Client: The target is Activator of Hsp90 ATPase homologue 1/2-like C-terminal domain-containing protein, or a domain of it: MEHEKKEITVKVQVNLSPHIVWEYWTDPEHIVNWNCASDDWHTPTAVNDLQQGGWFRWRMEAKDRSAGFDFEGRYDEIVPNEKIIYTMADGRRVKILFTNVDNNTLITETFDTETLNPADMQRAGWQAILDRFKYYVELNEK

My starting antibody Fv is: VH: QVQLVQSGAEVKKPGSSVKVSCKASGGTKNILDIHWVRQAPGQGLEWIGRITQFFYIINYNQKFKGRATITADKSTSTAYMELSSLRSEDTAVYYCARENVTRYNSFDYWGQGTLVTVSS VL: QIQLTQSPSSLSASVGDRVTITCSASSSIEELYWYQQKPGKAPKAWIYYTNKLASGVPSRFSGSGSGTDYTLTISSLQPEDFATYYCQQSFFGTWTFGGGTKVEIK

Here is the predicted structure of the unmutated complex.
Amino acid sequence: MEHEKKEITVKVQVNLSPHIVWEYWTDPEHIVNWNCASDDWHTPTAVNDLQQGGWFRWRMEAKDRSAGFDFEGRYDEIVPNEKIIYTMADGRRVKILFTNVDNNTLITETFDTETLNPADMQRAGWQAILDRFKYYVELNEK
Amino acid sequence: QVQLVQSGAEVKKPGSSVKVSCKASGGTKNILDIHWVRQAPGQGLEWIGRITQFFYIINYNQKFKGRATITADKSTSTAYMELSSLRSEDTAVYYCARENVTRYNSFDYWGQGTLVTVSS
Amino acid sequence: QIQLTQSPSSLSASVGDRVTITCSASSSIEELYWYQQKPGKAPKAWIYYTNKLASGVPSRFSGSGSGTDYTLTISSLQPEDFATYYCQQSFFGTWTFGGGTKVEIK
């Protein structure tokens, strides 16, 4: 049907170089601090074997303990400071580009859609995580 | 306290489909985070699949991929599992279950079970 | 997919006996979960995270293990411990149960 998109792209510009952004994006000690869409959620643990064929598992939980799940995937391609491609445990693919823009970083995240939630809701959730990442990195590098 | 209430027992013929429902209540906001597990008479537990609200992640045991379909309706707080092309081996009690958030990857909340009997 | 093999499939023991049930994984896992199931009932979570007892579980139960080898131990078997015990793990979007161990009291 026309409403169903195959993939959605979200973007954010981080006012720090790709090298710094990459370190914050990939380090489990940072991931646990930025990987949530709202203050109602947190990521208490993260495992990240950052290599082609490696896997990741980030535990995501509602703070009121009403829900939680493991966000898991396997890395298909990694180009340090530039590109990550991974496949989620349900088969959906995600591509992340870290583009140098005048020593800042444009993060472009393109993900396969699912069919339970409206496209606008999916976009908003993924964008919110990107926006929190930007806030976290820029706060910590001041 | 989370409560999971499932639809009633069903008798089905081989080749047909069954759709079991699981309604969550008891104050949880993420009622769509549901697992499905079955148990044939005198047999062990077998995980079928799960659905989560966040990122709408659906996973299936490879054994059931192509035959099992897991869905949810947020407006009624109800999850569904449909199994198609039924055979006598699919006779089992079908449970819905939820994970314990603080002891994750374990199932603390179980529905009462739905007996599905497949016979000619 | 990680397979879990429970051993023994069944056992019969006397009240007061020490009972050990094993669960072996086909590859290394981080933690294991145990369930108790009585006839006609849904399973109950029993041991979390390899060695942590669920609420209300008697202290005669314990869990241990790492890597591929895990155990559930009952230090002094009681009549109410008649049940089938299942191990369970999850990895990469897949949950797996062991085949179960039926414990019968002589």

Where do they meet?

Consultant: VH F54, F55 and I57 gather around target F69, in a hydrophobic patch that includes W41, M60, F71, M88 and W126. Nearby, VH E99 forms a salt bridge with target R59, and VL E30 with target R57. The structures and every change in binding are predictions, not measurements. Numbering is sequential along each chain, and residues not assigned to VH or VL are the target's.

Client: What does VH I57Y+I58Y do?

Consultant: It makes a poorer predicted binder, so the start remains the working design. In CDR-H2, VH I57 rests against F69, M88 and D90, while VH I58 only grazes D90. The mutant has no reliable pose, so crowding by the larger rings is only a guess.

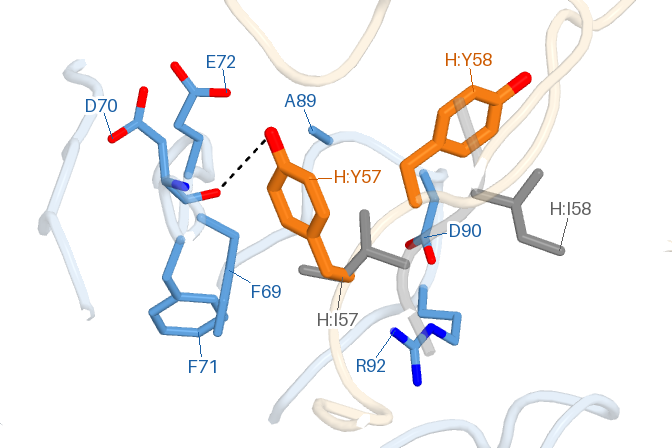
VH I57Y+I58Y near target F69 and D90, with old side chains gray, new ones orange and target residues blue. Here and below, any dashes link polar atoms that lie close in one sampled model; a bond that most other predictions lack is treated as absent in the text.

Client: And VH F54L+T102S?

Consultant: This is a better predicted binder and becomes the working design. VH L54 keeps hydrophobic contact with W41 and F69, though not M60. In CDR-H3, VH S102 hydrogen-bonds to R65, where threonine simply packed, and elsewhere VH K29 gains contact with S66. The new bond may help, but neither mutation can be credited alone.

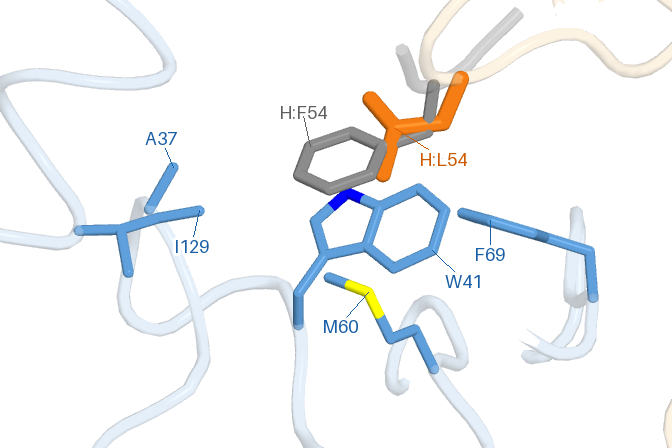
VH F54L beside target W41, M60 and F69.

Client: What about VH L54I+S102T?

Consultant: The mutant is a far poorer predicted binder and is dropped. No dependable pose shows what becomes of the W41 and F69 packing or the R65 hydrogen bond. Since threonine was tolerated at the start, I suspect isoleucine, which branches closer to the backbone than leucine.

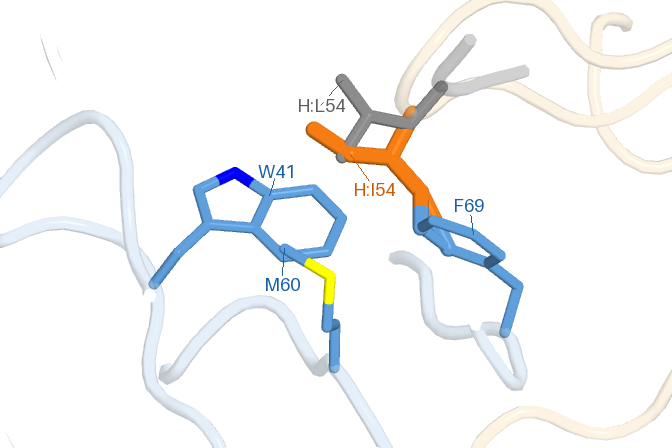
VH L54I with target W41, M60 and F69.

Client: How does VH Q53F+F55N fare?

Consultant: It is a much poorer predicted binder, so the working design stands. VH Q53 hardly reaches A67, but VH F55 nestles among M60, F69, F71 and W126, its backbone hydrogen-bonded to R92. The mutant cannot be placed with confidence; small, polar asparagine probably suits that greasy patch badly.

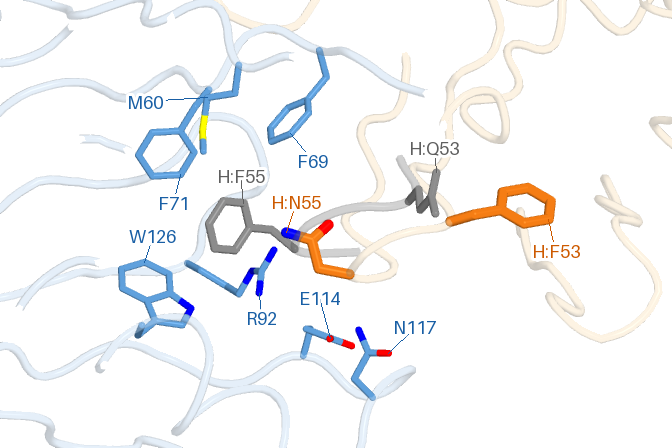
VH Q53F+F55N laid onto the earlier design's pose, near target F69, F71 and W126.

Client: And VH L32T+Y56Q?

Consultant: A far poorer predicted binder, also set aside. VH L32 only brushes L116, whereas VH Y56 lies against E114 and L116 and bonds to R92 through its backbone. Losing the ring's broad surface may matter, but the mutant's pose is too uncertain to tell.

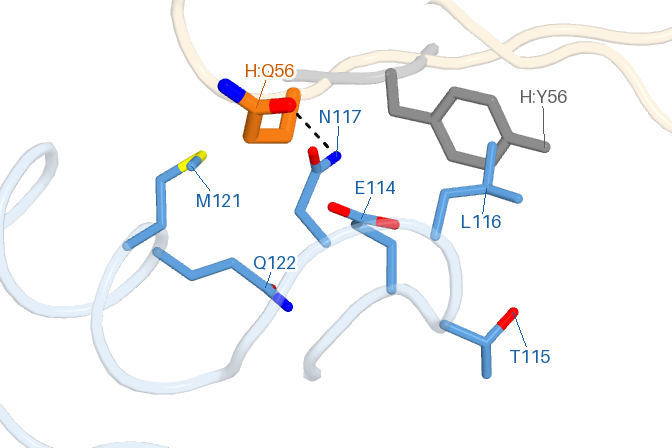
VH Y56Q near target E114, L116 and N117.

Client: What happens with VH F55W + VL F91Y?

Consultant: The pair gives a much poorer predicted binder and is not kept. VH F55 occupies the hydrophobic patch, and VL F91 leans on target W55. No trustworthy pose emerges for their replacements. Tryptophan may be too bulky, though tyrosine's added hydroxyl could also contribute.

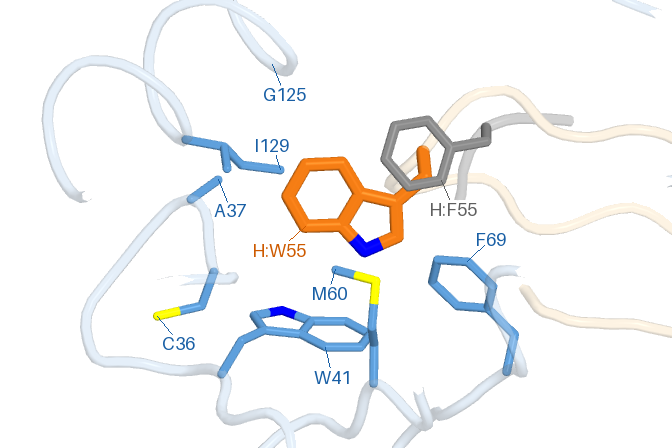
VH F55W among target W41, M60, F69 and I129.

Client: And VH E99Y + VL F92L?

Consultant: This mutant is a far poorer predicted binder, so nothing changes. Tyrosine cannot reproduce the salt bridge from VH E99 to R59, and leucine lacks the flat face that VL F92 lays across E72, G73, R74 and A89. Either loss could matter; the new contacts cannot be modelled reliably.

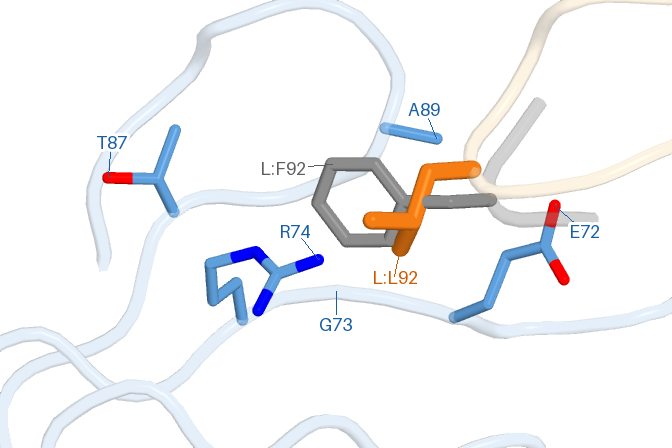
VL F92L beside target E72, G73, R74 and A89.

Client: What of VH L32P+Y104K?

Consultant: It is a better predicted binder, and both mutations join the working design. VH P32 skims S66, where leucine skimmed L116. VH N30 gains a hydrogen bond to S66, while VH K29 loses its S66 contact and a salt bridge to D64, so proline may be reshaping CDR-H1. VH K104 still packs against R59 but brings its positive charge close to R57. These mixed changes do not clearly explain the gain.

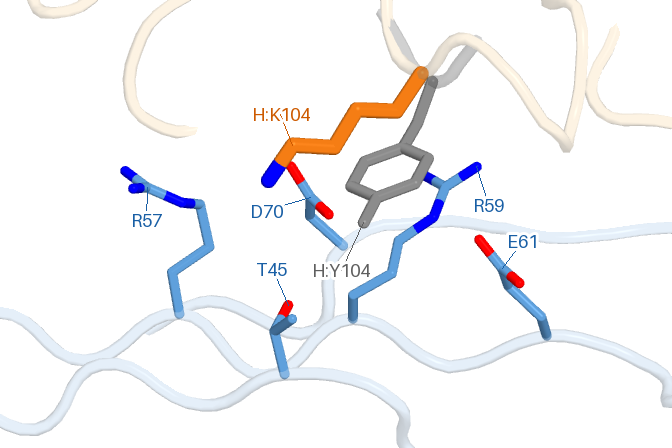
VH Y104K near target R57, R59 and D70.

Client: How about VH N30S+L54I?

Consultant: That yields a much poorer predicted binder, which is discarded. The shorter VH S30 loses the S66 hydrogen bond. VH I54 touches only W41, whereas leucine in the working design reaches W41, M60 and F69, and VH T52 also loses F69. A new bond from VH N105 to D70 apparently cannot compensate.

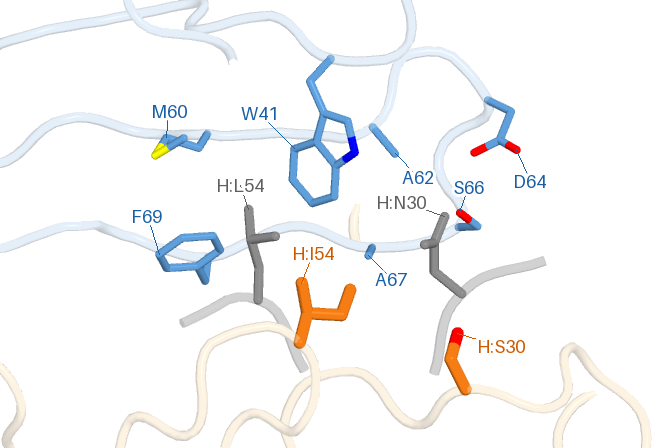
VH N30S+L54I with target W41, M60, S66 and F69.

Client: And VH F55I+S102D?

Consultant: It is a far poorer predicted binder, and neither mutation is kept. VH D102 turns the R65 hydrogen bond into a salt bridge, but VH I55 holds only F69 and F71, giving up M60, W126 and the backbone bond to R92. VH I57 and VH V101 lose some packing too. The lost contacts probably outweigh the new charge pair.

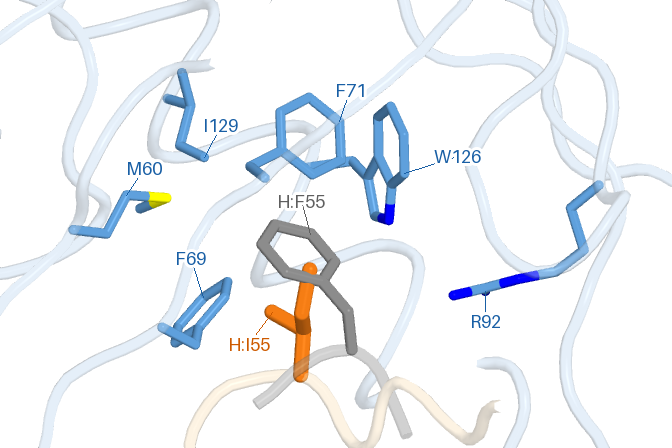
VH F55I among target M60, F69, F71 and W126.

Client: What does VH D33F+F55V give?

Consultant: A much poorer predicted binder, leaving the working design unchanged. VH D33 has only glancing contact with G68 and F69, while valine is probably too short to span the patch as VH F55 does. Without a credible pose, I cannot separate their effects.

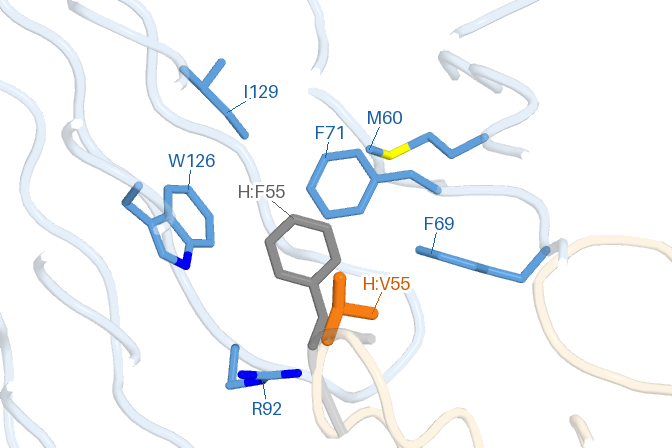
VH F55V laid onto the earlier design's pose, near target F69, F71 and W126.

Client: And VH Y56N + VL F92Y?

Consultant: This too is a far poorer predicted binder and is dropped. VH N56 retains E114 and L116, even adding a hydrogen bond to E114. VL Y92 keeps target W55 and E72 and gains a backbone bond to E72, but loses G73 and A89. Close aromatic packing may count for more here than extra hydrogen bonds.

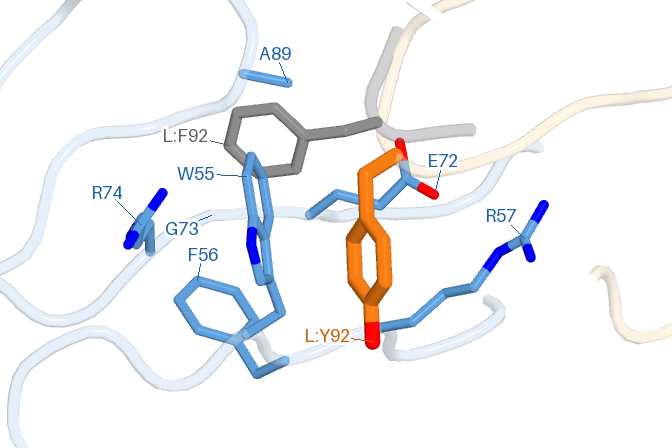
VL F92Y beside target W55, E72, G73 and A89.

Client: What about VH N30F+E99Q?

Consultant: The result is a much poorer predicted binder, so it goes no further. Phenylalanine's side chain cannot hydrogen-bond to S66 as VH N30 does. VH E99 now scarcely meets R59 and G68, though its charge might still matter near the arginine. The mutant's placement is unresolved.

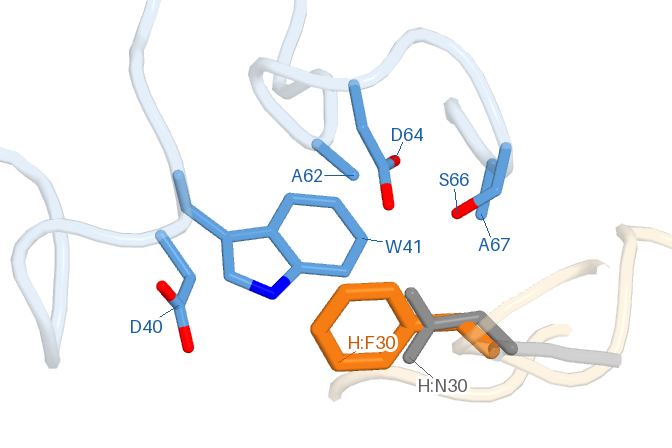
VH N30F near target D64, S66 and A67.

Client: And VL F91N+T94I?

Consultant: This mutant is a better predicted binder and becomes the working design. Neither CDR-L3 position makes steady target contact just before or after the change. Framework residue VH T71 gains packing against L116, but the contacts offer no direct explanation.

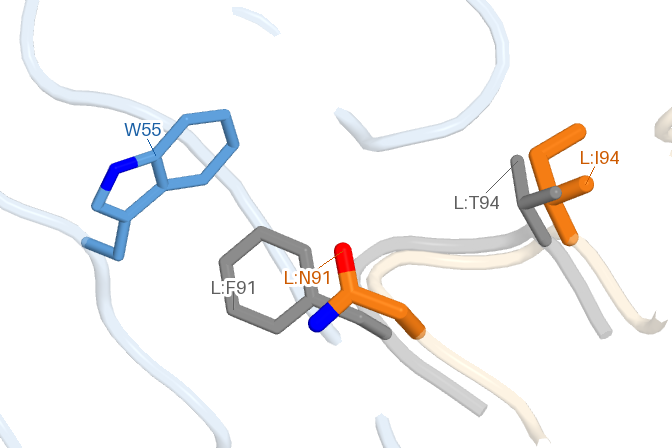
VL F91N+T94I with target W55.

Client: Which design is best overall?

Consultant: That one, a far better predicted binder than the start. It carries VH L32P+F54L+T102S+Y104K and VL F91N+T94I: VH: QVQLVQSGAEVKKPGSSVKVSCKASGGTKNIPDIHWVRQAPGQGLEWIGRITQLFYIINYNQKFKGRATITADKSTSTAYMELSSLRSEDTAVYYCARENVSRKNSFDYWGQGTLVTVSS VL: QIQLTQSPSSLSASVGDRVTITCSASSSIEELYWYQQKPGKAPKAWIYYTNKLASGVPSRFSGSGSGTDYTLTISSLQPEDFATYYCQQSNFGIWTFGGGTKVEIK

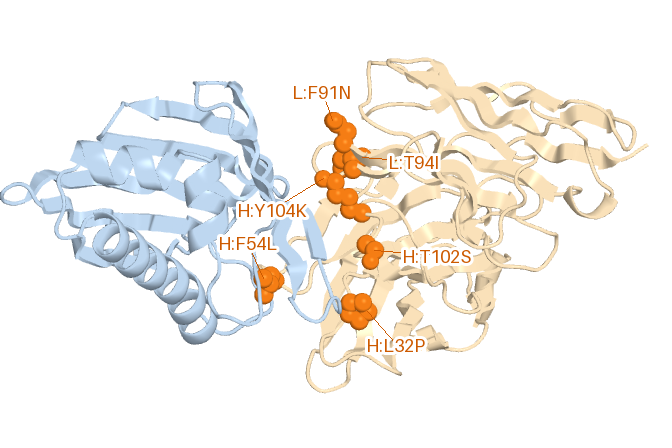
The whole final complex, with the target pale blue, the binder pale orange and side chains that differ from the start as orange spheres.

Client: So what does this target want from a binder?

Consultant: The predictions favor a closely fitted hydrophobic core around target F69: leucine at VH 54, phenylalanine at VH 55 and isoleucine at VH 57. Aromatic rings flank it, VH Y56 against E114 and L116, and VL F92 across E72, G73 and A89.

Around these they favor matched polar groups, with VH N30 hydrogen-bonding to S66, VL E30 pairing with R57 and, in the final model, VH K104 pairing with D70. Backbone hydrogen bonds link VH F55 to R92, VH V101 to R59 and VL G93 to E72.

Because mutations come in pairs, individual blame is tentative. Still, the predictions argue against isoleucine at VH 54, against smaller, polar or bulkier side chains at VH 55, and against replacing VH N30, VH Y56, VH E99 or VL F92. They also disfavor giving up packing for an extra hydrogen bond or salt bridge.